# Redesigning an antibody against a staphylococcal DUF2922 protein

The target is a DUF2922 domain-containing protein from Staphylococcus: MTETLELIFHDVANKQCKFTINNVLQDVSEAVARDAMQKLLSLDILRPSNNVPTKVGSAQIVSKTTRNIFTDK

The starting antibody Fv, with heavy (HC) and light (LC) chains each numbered sequentially: VH: QVQLVQSGAEVKKPGSSVKVSCKASGYDFFDFIAHWVRQAPGQGLEWIGVIHQLFGFIAYNQKFKGRATITADKSTSTAYMELSSLRSEDTAVYYCARGDWNGYYGDPSHSVWGQGTLVTVSS VL: QIQLTQSPSSLSASVGDRVTITCSASSSGYYLYWYQQKPGKAPKAWIYKDSPLYSGVPSRFSGSGSGTDYTLTISSLQPEDFATYYCQQLLNFLATFGGGTKVEIK

All structures and binding effects here are computed, not measured.

## Variant 1

Problem: HC F55 packs against target L5, L7, I21 and A36, and HC W101 against target L43. What does HC F55L + HC W101Y do?

Solution: Predicted affinity rises, and this becomes the baseline. Both smaller residues keep their partners, except target L7. HC D31 gains a salt bridge to target K39, though it also nears the like-charged target D35. The bridge may help, but neither change can be credited alone.

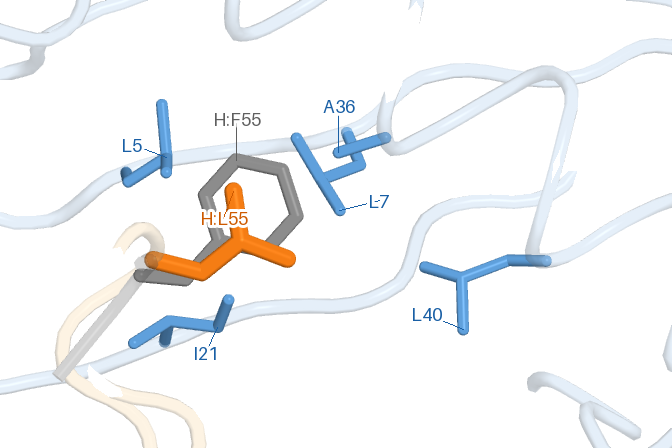
HC F55L (old side chain gray, new orange) with target L5, L7, I21, A36 and L40 (blue). In every panel, a dashed line is a polar contact in that particular model; the text counts only contacts that most of the models share.

## Variant 2

Problem: HC D100 grazes target L43, and LC Y31 hydrogen-bonds to target D44. LC N92 touches target F19 and bonds to the backbone of target I45 and R47. How does HC D100V + LC Y31H + LC N92Q fare?

Solution: Predicted binding is greatly reduced, and no reliable complex emerges. Histidine is shorter than tyrosine and glutamine longer than asparagine, so hydrogen bonds may be misaligned.

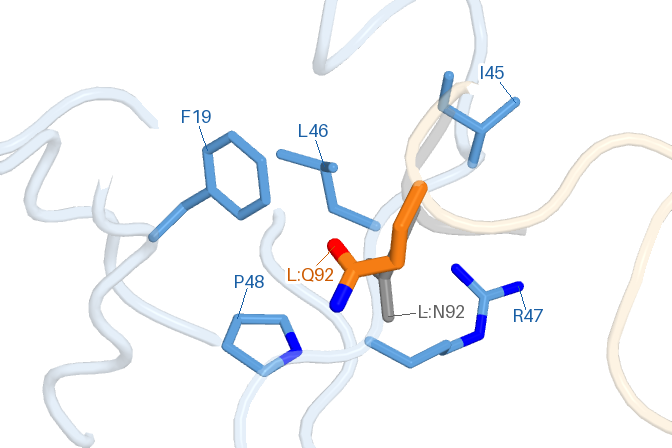
LC N92Q with target F19, I45 and R47.

## Variant 3

Problem: HC D107 has no stable contact, while LC L91 rests against target R47. What follows from HC D107G + LC L91Y?

Solution: Predicted affinity falls steeply, leaving the binding geometry uncertain. Tyrosine may be too bulky for the space beside target R47.

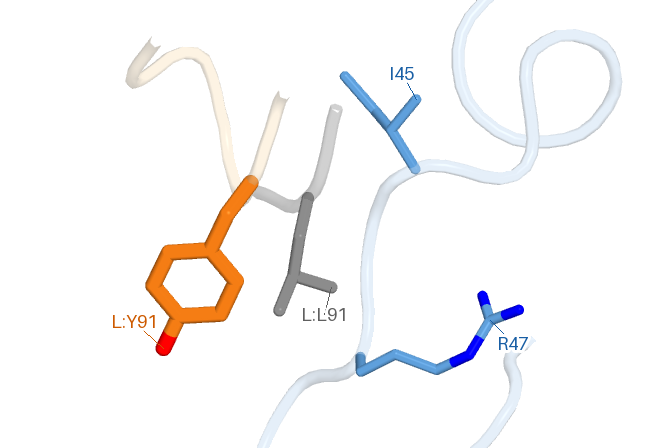
LC L91Y with target I45 and R47.

## Variant 4

Problem: HC D100 brushes target L43, HC N102 meets target K39, and LC F93 nestles among target F19, L40, I45 and L46. What about HC D100V + HC N102V + LC F93T?

Solution: The combination is predicted to be severely damaging and yields no trustworthy structure. Small, polar threonine probably cannot fill the ring's hydrophobic site, though the HC changes may contribute.

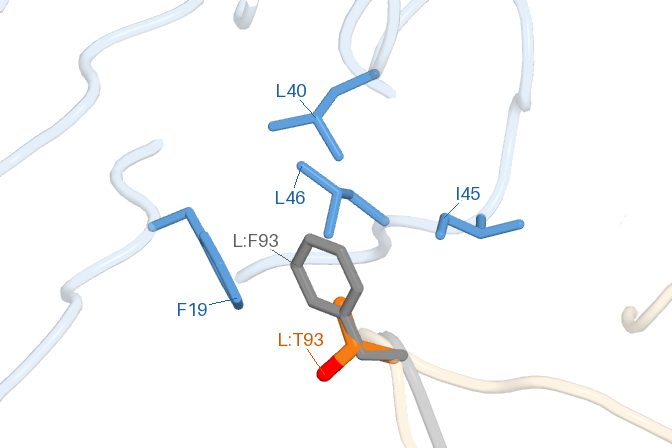
LC F93T among target F19, L40, I45 and L46.

## Variant 5

Problem: LC Y31 packs against and bonds to target D44, while LC Y33 skims target L43. What happens with LC Y31I + LC Y33H?

Solution: The pair is predicted to diminish binding sharply. Replacing both tyrosines may reshape this edge of the interface, but without a dependable complex the cause stays open.

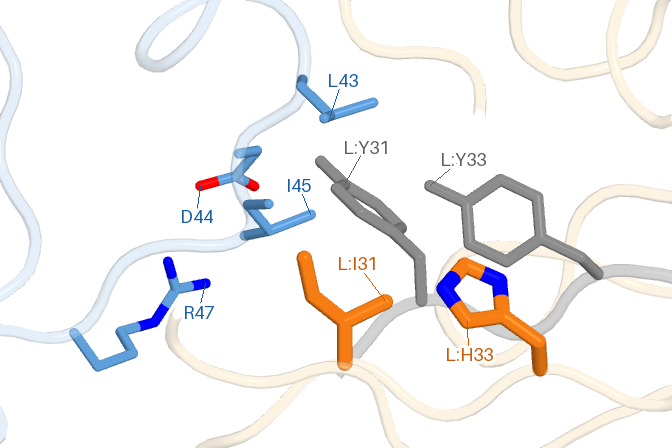
LC Y31I + LC Y33H near target L43 and D44.

## Variant 6

Problem: LC K49 bonds to the target backbone at S42, and LC N92 at I45 and R47. LC F93 occupies the hydrophobic patch around target F19. How does LC K49N + LC N92W + LC F93I compare with the baseline?

Solution: Predicted affinity falls far below it, with no convincing placement of the antibody. Tryptophan may crowd the target backbone, while asparagine may lack lysine's reach.

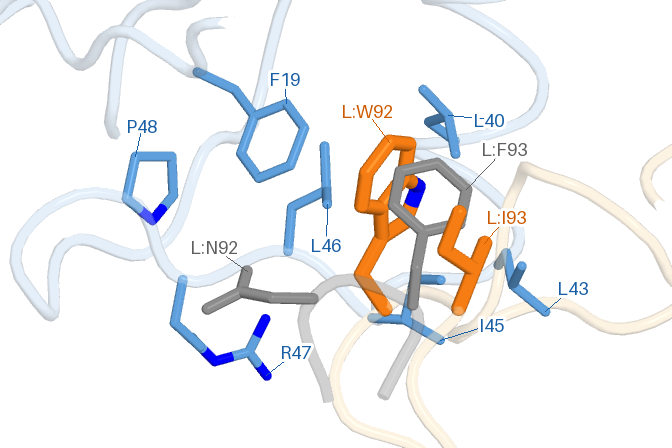
LC N92W + LC F93I, overlaid on the baseline pose, with target F19, L40, I45, L46 and R47.

## Variant 7

Problem: HC N102 contacts target K39, LC Y31 target D44, and LC F93 the patch around target F19. What does HC N102T + LC Y31N + LC F93I bring?

Solution: It is predicted to be very damaging, and its contacts cannot be assigned reliably. Removing two aromatic rings plausibly costs packing surface.

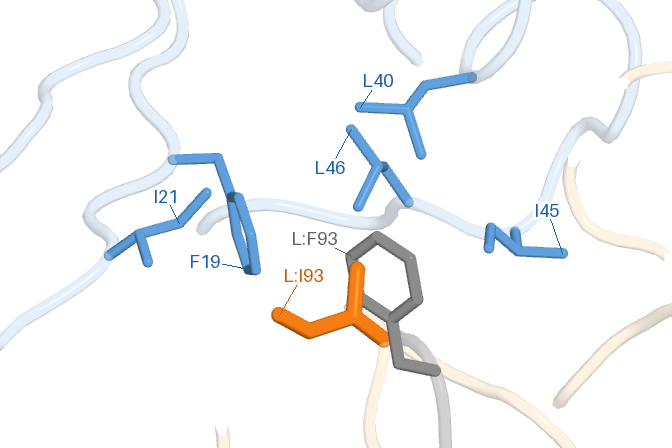
LC F93I with target F19, I21, L40, I45 and L46.

## Variant 8

Problem: HC Y105 packs against target L43 and bonds to its backbone. HC N102 touches target K39, and LC F93 the target F19 patch. Where does HC N102D + HC Y105R + LC F93I lead?

Solution: Predicted binding is much reduced, with no credible bound arrangement. Arginine may suit target L43 poorly, and isoleucine may underfill the patch.

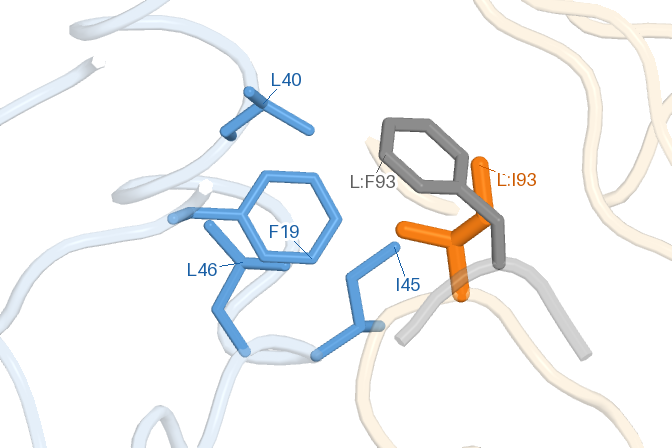
LC F93I beside target F19, L40, I45 and L46.

## Variant 9

Problem: In CDR-H3, HC N102 lies against target K39, whereas HC G99 and HC D107 lack lasting contacts. What is the effect of HC G99T + HC N102D + HC D107G?

Solution: The trio is predicted to be advantageous and becomes the baseline. None of the new residues holds a steady contact, and HC Y105 loses its packing with target L43. Contacts do not explain the gain; altered loop shape might.

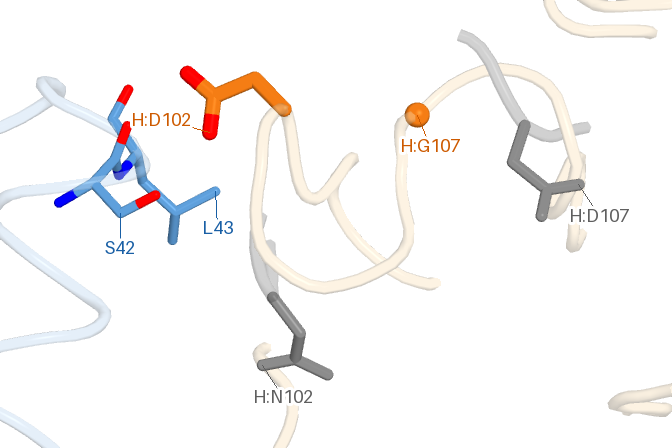
HC N102D + HC D107G near target S42 and L43, with the old binder overlaid on the new pose.

## Variant 10

Problem: LC Y31 bonds to target D44, and LC L91 leans on target R47. How does LC Y31S + LC L91D perform?

Solution: Predicted affinity falls substantially. LC S31 hardly reaches target D44, and LC D91 only grazes target I45, although LC N92 gains contact with target L46. No salt bridge forms with target R47, suggesting that nonpolar packing serves better there than an opposite charge.

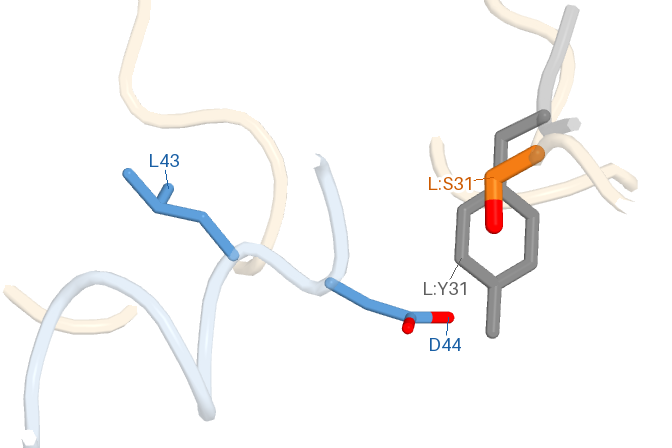
LC Y31S with target L43 and D44.

## Variant 11

Problem: HC F57 covers target F19 and I21, HC Y104 brushes target S42, and LC F93 now contacts target F19, L40 and L46. What comes of HC F57I + HC Y104W + LC F93Y?

Solution: Predicted binding is reduced. LC Y93 keeps the same partners, but HC I57 loses target F19, HC L55 loses target I21, and HC W104 makes no stable contact. Thinner hydrophobic packing is a likely cause.

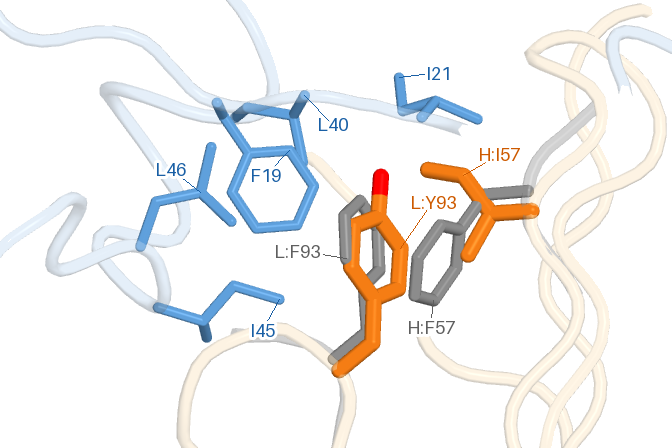
LC F93Y + HC F57I with target F19, I21, L40 and L46.

## Variant 12

Problem: HC Y104 skims target S42, LC Y30 lies against target R47, and LC F93 fills the target F19 patch. What about HC Y104F + LC Y30D + LC F93I?

Solution: This set is predicted to diminish binding greatly, and no well-defined complex results. Lost aromatic packing at both LC positions may be responsible.

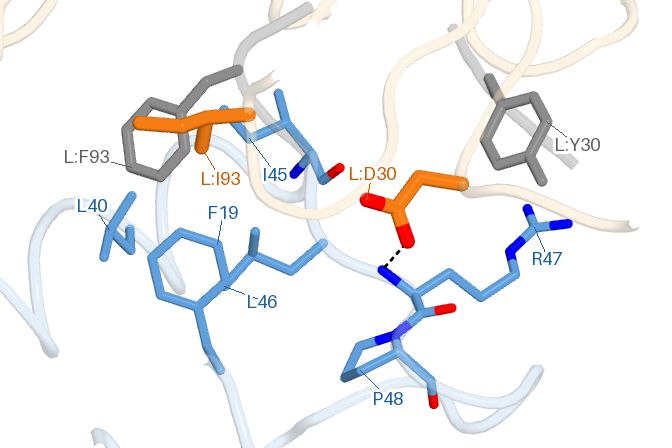
LC F93I + LC Y30D with target F19, L40, L46 and R47.

## Variant 13

Problem: HC L54 touches target V32, and LC L91 target R47. What happens when both turn polar in HC L54N + LC L91E?

Solution: Predicted affinity falls sharply. HC N54 merely brushes target Q26, V28 and V32, and LC E91 disengages. HC F57 loses target F19, and LC N92 its backbone bond to target I45. New contacts, HC I58 with target L25 and LC K49 with target L43, apparently cannot compensate.

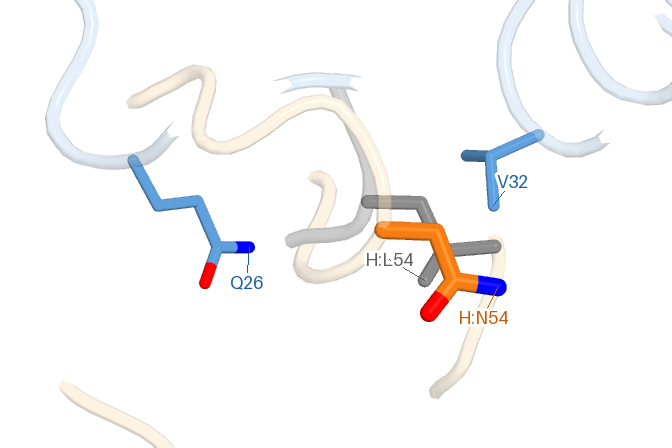
HC L54N with target Q26 and V32.

## Variant 14

Problem: HC L55 meets target L5, I21 and A36, and LC Y31 bonds to target D44. What does HC L55F + LC Y31V do?

Solution: The pair is predicted to be tolerated, and the baseline stays. HC F55 adds target L7, A33, M37 and L40, and HC F30 reaches target V32. LC V31 touches target D44 without a hydrogen bond. Gains and losses may cancel, or both may be small.

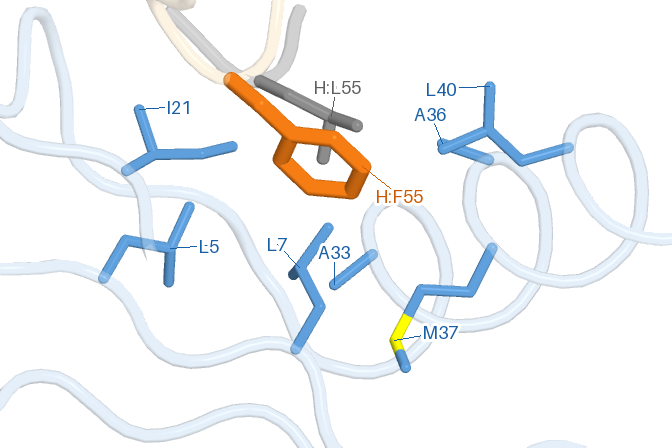
HC L55F among target L5, L7, I21, A33, A36, M37 and L40.

## Variant 15

Problem: HC D102 has no regular partner, while LC F93 contacts target F19, L40 and L46. How does HC D102L + LC F93I fare?

Solution: It is predicted to diminish binding. HC L102 remains unengaged, and LC I93 loses target L46. The ring's reach probably matters, although an effect of the HC change cannot be excluded.

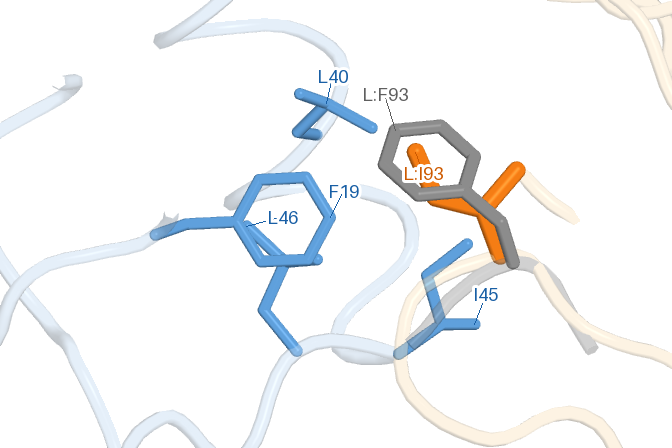
LC F93I against target F19, L40, I45 and L46.

## Variant 16

Problem: HC F57 rests on target F19 and I21, and LC Y31 bonds to target D44. What follows from HC F57Y + LC Y31K?

Solution: Predicted binding is essentially unchanged, so the baseline stands. HC Y57 keeps both partners, while LC K31 forms no lasting contact despite its positive charge. The bond to target D44 therefore seems dispensable here.

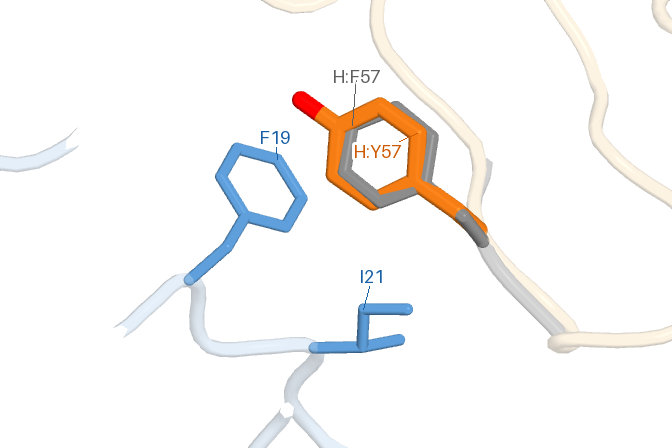
HC F57Y with target F19 and I21.

## Variant 17

Problem: HC A34 makes no stable target contact, and HC F57 covers target F19 and I21. What does HC A34L + HC F57L bring?

Solution: The pair is predicted to boost binding and becomes the baseline. HC L57 retains both partners, while HC L34 stays off the target. Leucine may fit the patch better, or HC L34 may support the loops from within; the effects are not separated.

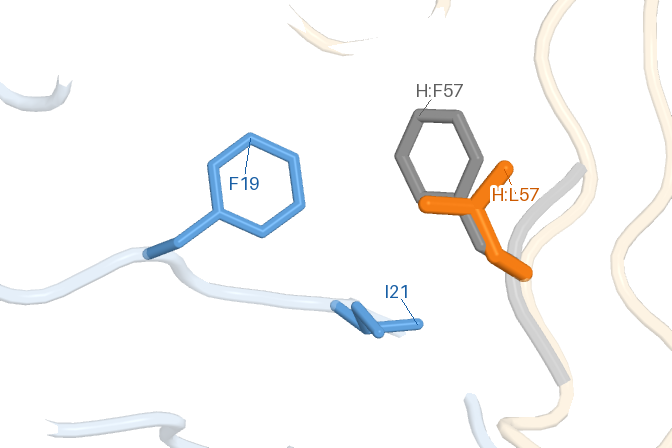
HC F57L with target F19 and I21.

## What the predictions favor

The best design is variant 17, which also carries the changes of variants 1 and 9: VH: QVQLVQSGAEVKKPGSSVKVSCKASGYDFFDFILHWVRQAPGQGLEWIGVIHQLLGLIAYNQKFKGRATITADKSTSTAYMELSSLRSEDTAVYYCARTDYDGYYGGPSHSVWGQGTLVTVSS VL: QIQLTQSPSSLSASVGDRVTITCSASSSGYYLYWYQQKPGKAPKAWIYKDSPLYSGVPSRFSGSGSGTDYTLTISSLQPEDFATYYCQQLLNFLATFGGGTKVEIK

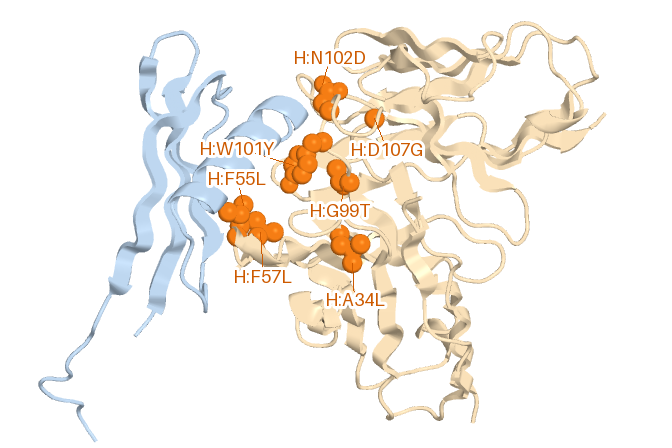
The final complex, with the target pale blue, the binder pale orange and changed side chains as orange spheres.

Predicted binding is greatly improved over the start, with a confidently modelled interface.

The predictions favor hydrophobic side chains at HC 54, 55 and 57, covering target L5, F19, I21, V32 and A36. Leucine serves at each. In the final CDR-H3, HC T99 and HC Y101 meet target L43, and HC D102 meets target S42. HC D31 pairs with target K39.

On the LC, they favor keeping F93 against target F19, L40 and L46, N92 and K49 for hydrogen bonds to the target backbone, and Y30 and L91 against target R47. LC 31 appears more permissive, accepting valine or lysine in the pairs tested.

They disfavor smaller side chains at LC 93, larger ones at LC 92, acids facing target R47, and a polar residue at HC 54. Because every variant combines changes, these preferences remain inferences.